# Substitutions in a minibinder against an EthD family reductase

The target is an EthD family reductase from Actinomycetes.

Target sequence: MSKHVLLVFTDPQPGREEEFNAWYDEVHLPDVLGVPGYTAAQRFVARTGLHDEVPEHRYVAVYEIDEEDLPTALSNLREGLARAELSGAMAPALVTYGYTAVADRMTAAEARSVRERNR

Starting binder sequence: GIREKIYEILEEEVKKEGKIPRKAFAEVSQEIKNYLIENGKSENDARITQVRAAVILNDRALEFKNDNIEEQLEEIADLLLEIIEFALSQ

Predicted complex (target, then binder):
């Protein structure tokens, strides 16, 4: 059960998007998931919003974390990636946010059960 | 040196904001890139180290507390110096 998520917003260097994605998907994501507490991850690419607003960053990686506290997870990440292969195809203007779960994850099946009980 | 310059940038921005702002990240990571190039590293190697510095700064900003500020900035400066020294040793 995930206690936290880490959201990492990134951009490729201009002209190096394919290289950036290959490194991220084939090297970086697996490396992060080898770090204690990091249990799952998924990357997403920005889409134009309903109001044609363009997100500030082209990509976000969402990491699920099962640690008691976020500082421990971040310390583990730093130690686990100290010598990891990073790519010059990533622009340095990344943004990271951390969020702590307020409740357990709810599935559609669980939600149906709740709605049925509330009737 | 580079450590002191990093510390001064961070301290100045924290005094203004009460937190580590994105502007400080950009200034510090650019200083690191410039320093490495001046000391003989290729642009690509300097860029990789610049990215590593940005990751450290973003992660430490998440933990940043409005308590023991000087100690926290010293720790960040030490971490960034560590990656700079590693890059120079390669």
């Amino acid at each position: 059960m995930s206690k936290h998520v880490l959201l990492v917003f990134t951009d490729p260097q201009p002209g190096r998007e394919e290289e950036f994605n290959a490194w991220y998907d084939e090297v970086h994501l697996p490396d992060v998931l080898g770090v204690p507490g990091y249990t799952a991850a998924q990357r997403f690419v920005a889409r134009t919003g309903l109001h044609d607003e363009v997100p500030e960053h082209r990509y976000v990686a969402v990491y699920e974390i099962d640690e008691e506290d976020l500082p421990t997870a971040l310390s583990n990440l730093r130690e686990g990636l100290a010598r990891a292969e990073l790519s010059g195809a990533m622009a340095p203007a990344l943004v990271t946010y951390g969020y702590t779960a307020v409740a357990d994850r709810m599935t559609a099946a669980e939600a149906r059960s709740v709605r049925e009980r509330n009737r | 040196g580079i450590r002191e310059k990093i510390y001064e940038i961070l301290e100045e921005e924290v005094k203004k904001e009460g937190k580590i702002p994105r502007k400080a990240f950009a200034e510090v990571s650019q200083e690191i890139k410039n320093y490495l190039i001046e000391n003989g590293k290729s642009e690509n190697d300097a860029r990789i180290t610049q990215v590593r510095a940005a990751v450290i700064l973003n992660d430490r900003a998440l933990e940043f507390k409005n308590d023991n500020i000087e100690e926290q900035l010293e720790e960040i400066a030490d971490l960034l110096l560590e990656i700079i020294e590693f890059a120079l040793s390669q």

All structures and binding changes described here are computational predictions, not experimental observations.

## 1. Val51Met

Val51Met, in the binder's third helix, is predicted to destabilize the complex greatly relative to the starting design. Valine rests against Met90 and Pro92 in a target loop. With methionine, the binder cannot be placed reliably, perhaps because the longer side chain does not fit there.

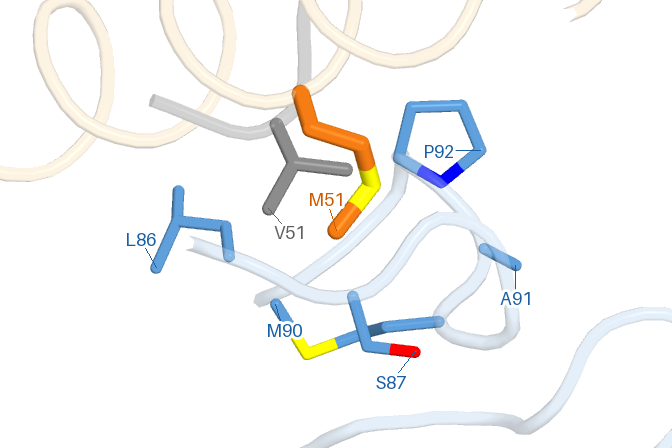
Val51Met, with the old side chain in gray, the new one in orange, and target residues including Met90 and Pro92 in blue. Only one of the repeated predictions is pictured each time, with dashes for its possible hydrogen bonds; the text counts only contacts that most of the models share.

## 2. Val51Tyr

The calculation strongly disfavors Val51Tyr. A large, rigid ring replaces the compact valine beside target Met90 and Pro92, and the binding arrangement again becomes uncertain. Crowding against the loop is a plausible cause.

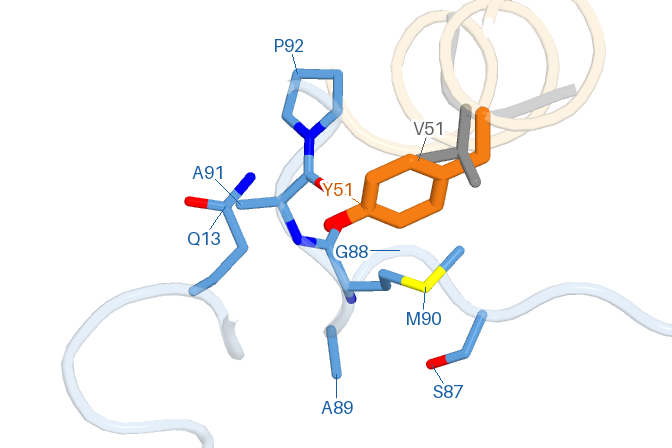
Val51Tyr superimposed on the earlier design's pose, near target Gln13 and Ser87 through Pro92.

## 3. Asn58Tyr

Further along helix 3, Asn58Tyr is computed to be highly unfavorable. Asparagine lies along target Leu94, Val95 and Thr96, hydrogen bonding to the backbone of Leu94 and Thr96. The variant has no dependable bound structure, but tyrosine probably cannot reproduce the short amide's bonds.

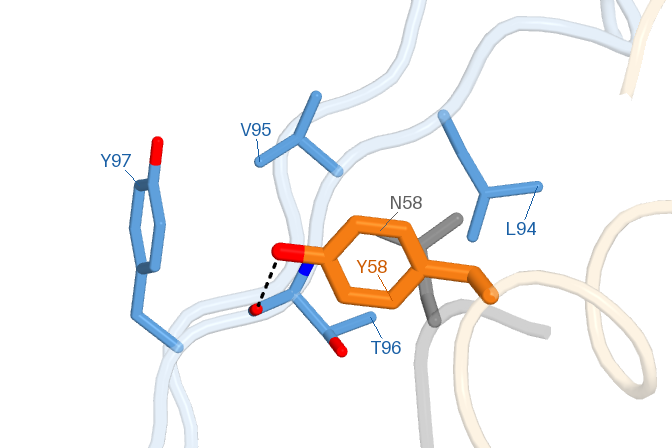
Asn58Tyr beside target Leu94, Val95, Thr96 and Tyr97.

## 4. Leu79Glu

Leu79Glu, in helix 4, is predicted to stabilize the complex, and this variant becomes the best design so far. Leucine leans on target Arg78, whereas glutamate only grazes it. Elsewhere, binder Glu63 gains a salt bridge to Arg78, and binder Ala54 loses contact with target Leu94. Added negative charge near the arginine may help even without close pairing.

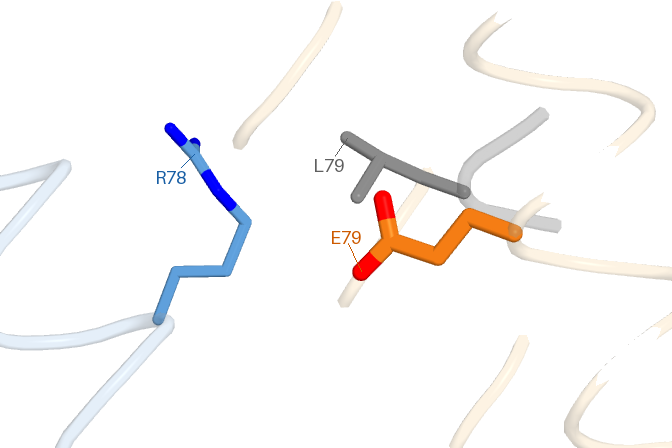
Leu79Glu and target Arg78.

## 5. Asn44Glu

Adding Asn44Glu in helix 3 is strongly favored by the calculation, and it is carried forward with Leu79Glu. Asparagine hardly reaches target Arg16, but glutamate forms a salt bridge with it. That attraction appears to outweigh any repulsion from the target's nearby Glu19.

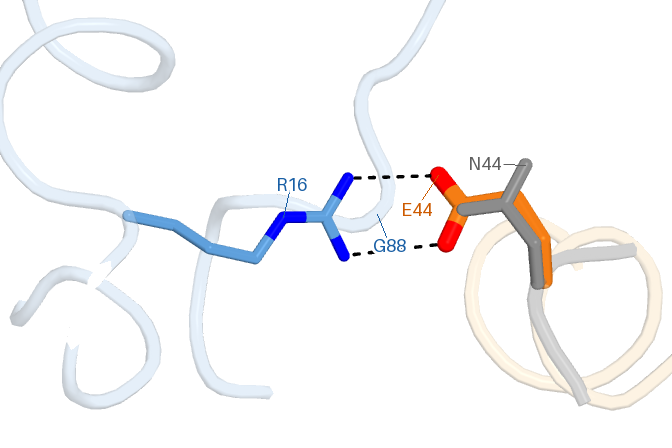
Asn44Glu with target Arg16 and Gly88.

## 6. Val51Leu

Against this new best design so far, Val51Leu is computed to be unfavorable. Leucine keeps valine's contact with target Met90 and also reaches Leu86. More hydrophobic contact is not automatically better: even this modest enlargement may disturb how the helix sits against the loop.

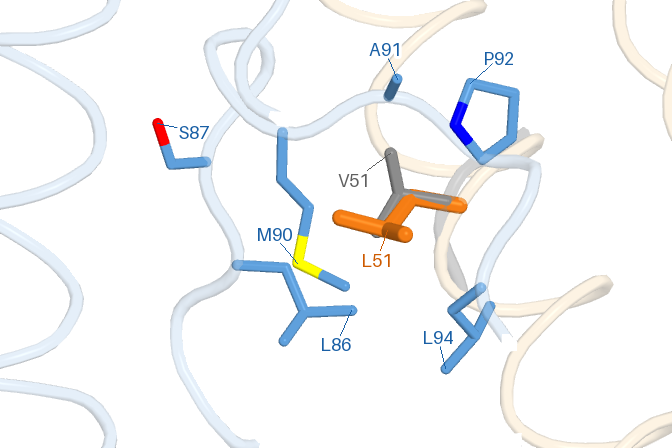
Val51Leu among target residues including Leu86, Met90 and Pro92.

## 7. Arg22Ala

Arg22Ala, in helix 2, is predicted to destabilize the complex. Arginine forms a salt bridge with target Glu56 and lies against Val95, while alanine makes no lasting contact. Helix 3 gains some contacts and loses others, which apparently does not compensate for removing the long side chain.

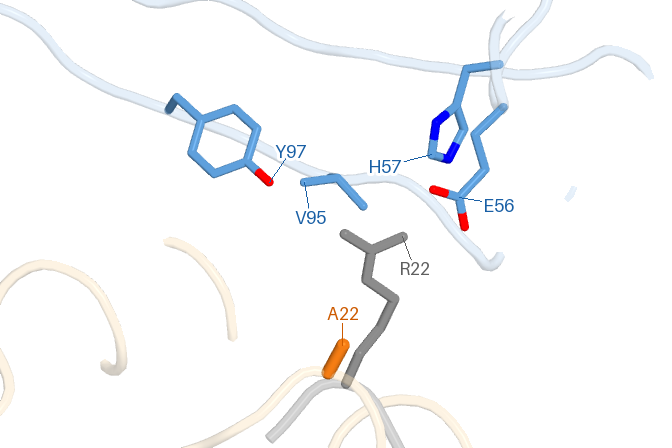
Arg22Ala with target Glu56, His57, Val95 and Tyr97.

## 8. Leu62Asn

The calculation disfavors Leu62Asn in helix 3. Leucine nestles against target Leu74, Thr96 and Tyr97, whereas asparagine merely brushes Thr96. Binder Asn58 also loses its bond to the backbone of target Leu94, though it gains one to Thr96. A polar amide seems a poor substitute for leucine's hydrophobic surface.

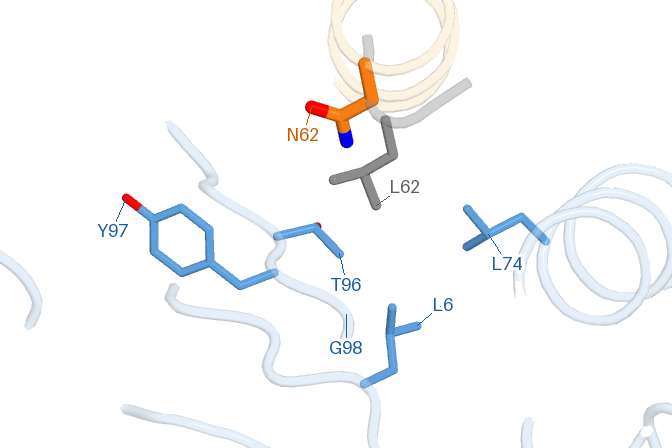
Leu62Asn near target Leu74, Thr96 and Tyr97.

## 9. Leu62Thr

Leu62Thr is predicted to destabilize the complex severely. Threonine still touches target Leu74 but gives up Thr96 and Tyr97. Both replacements suggest that this position needs leucine's nonpolar reach, although the contacts do not explain why threonine costs more than asparagine.

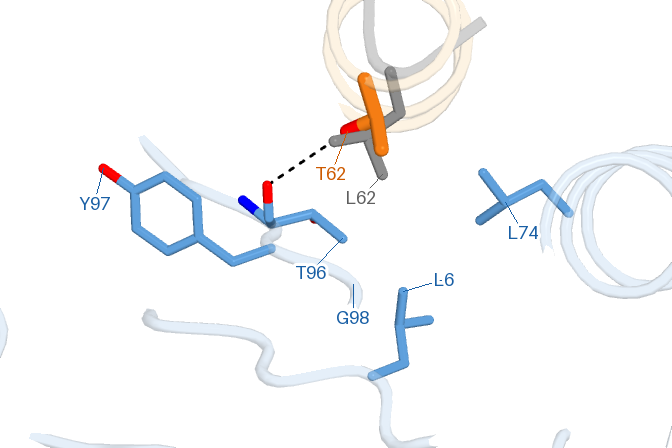
Leu62Thr with target Leu6, Leu74, Thr96 and Tyr97.

## 10. Asp59Ile

Asp59Ile, in helix 3, is computed to be favorable and joins Asn44Glu/Leu79Glu in the best design so far. Aspartate only skims target Leu74, Leu77 and Thr96. Isoleucine settles against Leu74, Leu77 and Arg78, and among other gains, binder Asn58 adds a hydrogen bond to target Thr96. A hydrocarbon side chain probably suits this leucine-rich helix face better than a carboxylate, which is costly to shield from water.

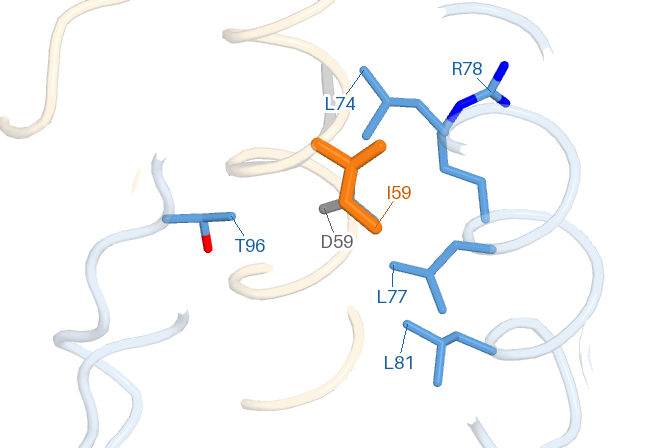
Asp59Ile facing target Leu74, Leu77, Arg78 and Leu81.

## 11. Glu63Asp

Glu63Asp, in helix 3, leaves predicted stability about the same and is not kept. The shorter acid touches target Pro71 in place of Leu74 and loses the salt bridge to Arg78. That bridge may contribute little overall, as is common for charge pairs near water.

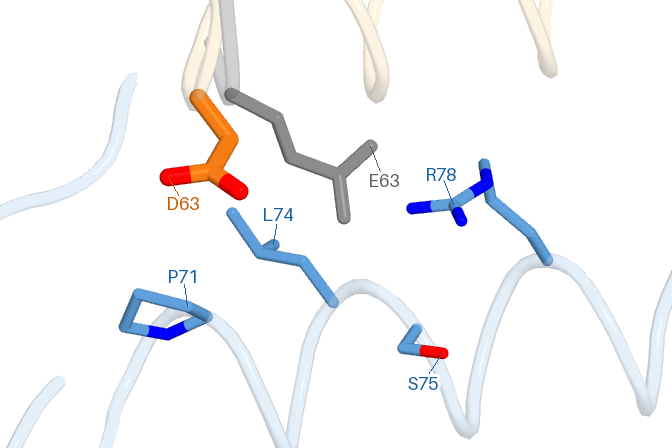
Glu63Asp with target Pro71, Leu74, Ser75 and Arg78.

## 12. Val51Trp

Val51Trp is heavily disfavored by the calculation. Where valine touches target Met90, tryptophan also reaches Trp23, Leu86, Pro92 and Leu94. However, binder Arg22 loses target Glu56 and Val95, and binder Arg47 loses target Gln13. The bulky ring seems to win its contacts by shifting the rest of the interface.

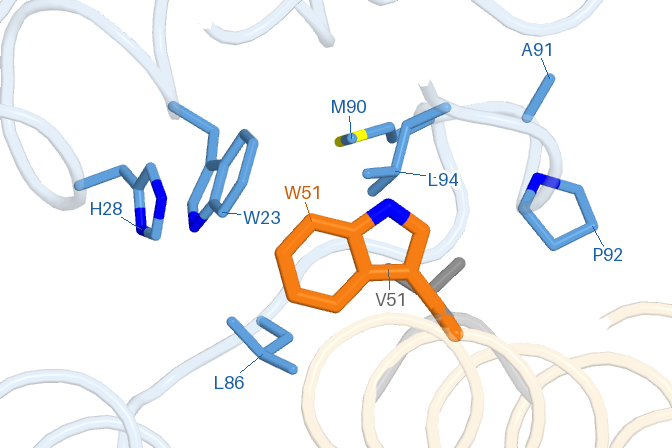
Val51Trp among target Trp23, Leu86, Met90, Pro92 and Leu94.

## 13. Arg60Tyr

The calculation is essentially indifferent to Arg60Tyr in helix 3, so arginine stays. Both side chains lie against target Arg78. Tyrosine removes a close pairing of positive charges, but that repulsion may already be mild, perhaps offset by the binder's nearby glutamates.

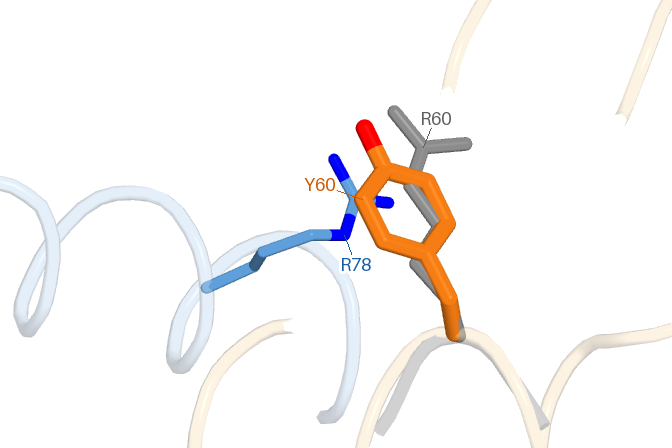
Arg60Tyr next to target Arg78.

## 14. Glu63Ser

Glu63Ser is computed to be roughly neutral and is not adopted. Serine gives up the salt bridge to target Arg78 and retains only a faint contact with Leu74. This is further evidence that the interface depends little on binder position 63.

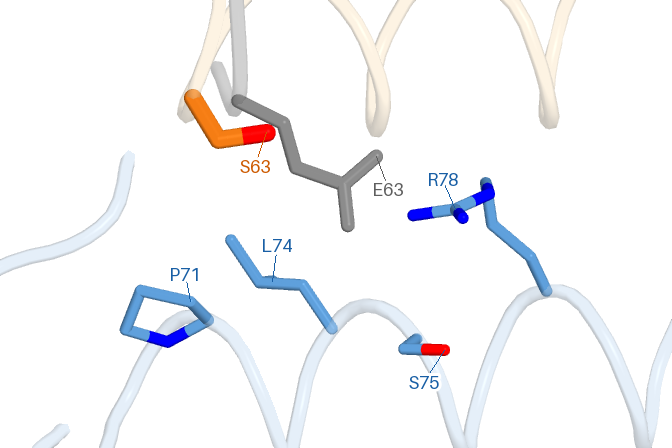
Glu63Ser beside target Pro71, Leu74, Ser75 and Arg78.

## 15. Asn58Tyr

Asn58Tyr, now made on the Asn44Glu/Asp59Ile/Leu79Glu design, is predicted to destabilize the complex. This time the contacts can be read: tyrosine lies across target Leu94, Val95 and Thr96 but makes none of asparagine's hydrogen bonds. Surface contact apparently cannot replace an amide matched to the target's backbone.

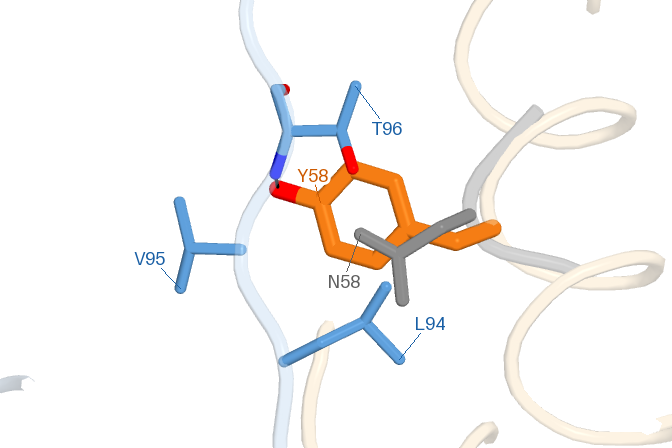
Asn58Tyr along target Leu94, Val95 and Thr96.

## 16. Arg22Met

With Arg22Met, computed stability is about unchanged, and arginine is retained. Methionine loses the salt bridge to target Glu56 but preserves the contact with Val95. Since alanine loses both and is disfavored, reaching Val95 looks more important than carrying a charge.

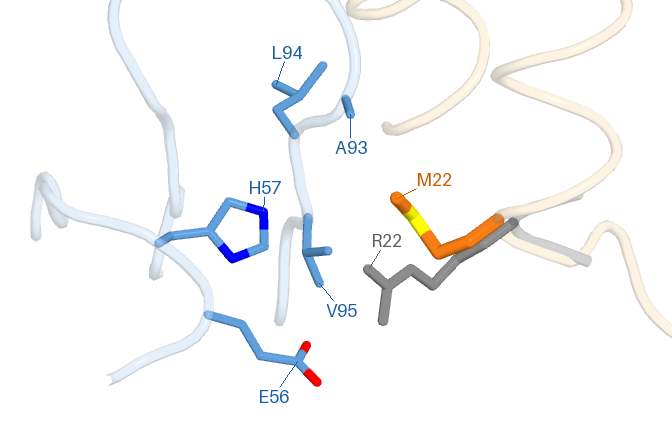
Arg22Met near target Glu56, His57 and Val95.

## 17. Glu63Gln

Glu63Gln is neither favored nor disfavored by the calculation, so glutamate stays. Glutamine keeps contact with target Leu74 and trades the Arg78 salt bridge for hydrogen bonds to Ser75, Arg78 and the Pro71 backbone. The new bonds bring no evident net gain, consistent with a tolerant position.

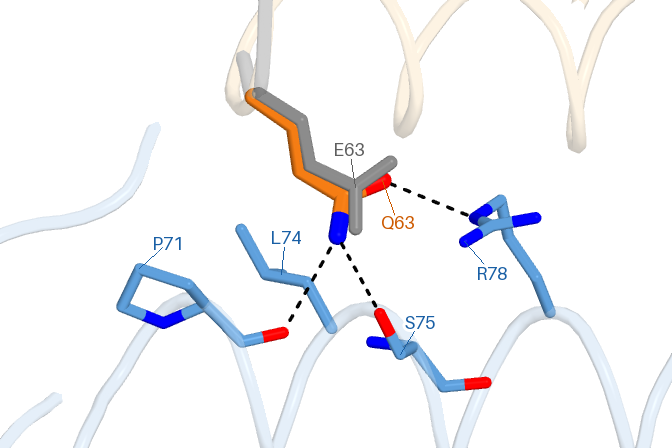
Glu63Gln with target Pro71, Leu74, Ser75 and Arg78.

## 18. Arg47Met

Arg47Met, in helix 3, is predicted to make little difference and is not carried forward. Methionine touches target Gln13 and Gly88 as arginine does, while removing a positive charge near target Arg16. Binder Asn58 loses a hydrogen bond to target Thr96. These effects may be small, or they may cancel.

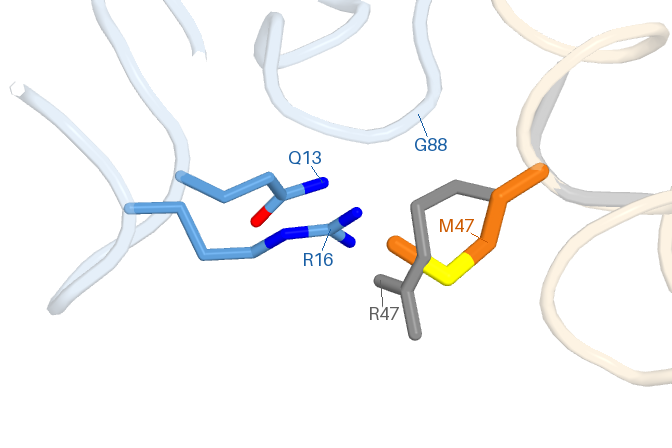
Arg47Met with target Gln13, Arg16 and Gly88.

## The final design and what the predictions favor

The best design overall is Asn44Glu/Asp59Ile/Leu79Glu. It is computed to be far more favorable than the start, and its interface is predicted with confidence.

Final binder sequence: GIREKIYEILEEEVKKEGKIPRKAFAEVSQEIKNYLIENGKSEEDARITQVRAAVILNIRALEFKNDNIEEQLEEIADELLEIIEFALSQ

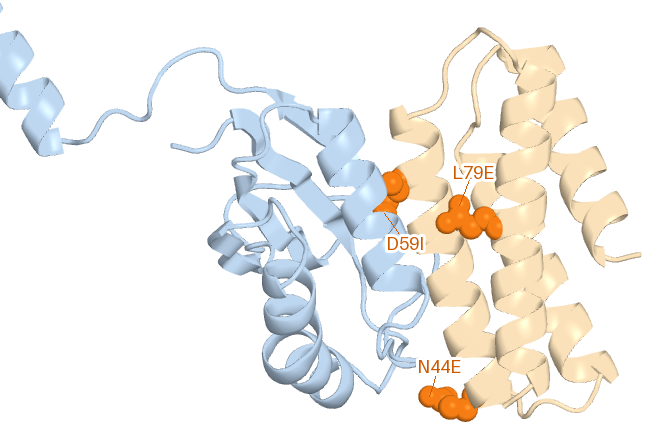
The final complex, with the target in pale blue, the binder in pale orange, and the Asn44Glu/Asp59Ile/Leu79Glu side chains as orange spheres.

Binder helix 3 carries most of the modelled interface. The predictions favor hydrophobic side chains around target Leu74, namely isoleucine at binder position 59 and leucine at 62. They also favor a compact valine at 51 against target Met90, and asparagine at 58 to bond with the backbone of target Leu94 and Thr96. Binder Arg52 bonds to the target backbone too, but no variant tests it.

Acidic side chains are favored at binder position 44, opposite target Arg16, and at 79, which forms a salt bridge with target Arg78 in the final model. Other charges seem less important, since the substitutions tried at binder positions 47, 60 and 63 change little. Position 22 appears mainly to need enough length to reach target Val95.

The predictions argue against enlarging binder Val51, replacing the Asn58 amide with an aromatic ring, trimming Arg22 to alanine, or placing short polar side chains at 59 and 62.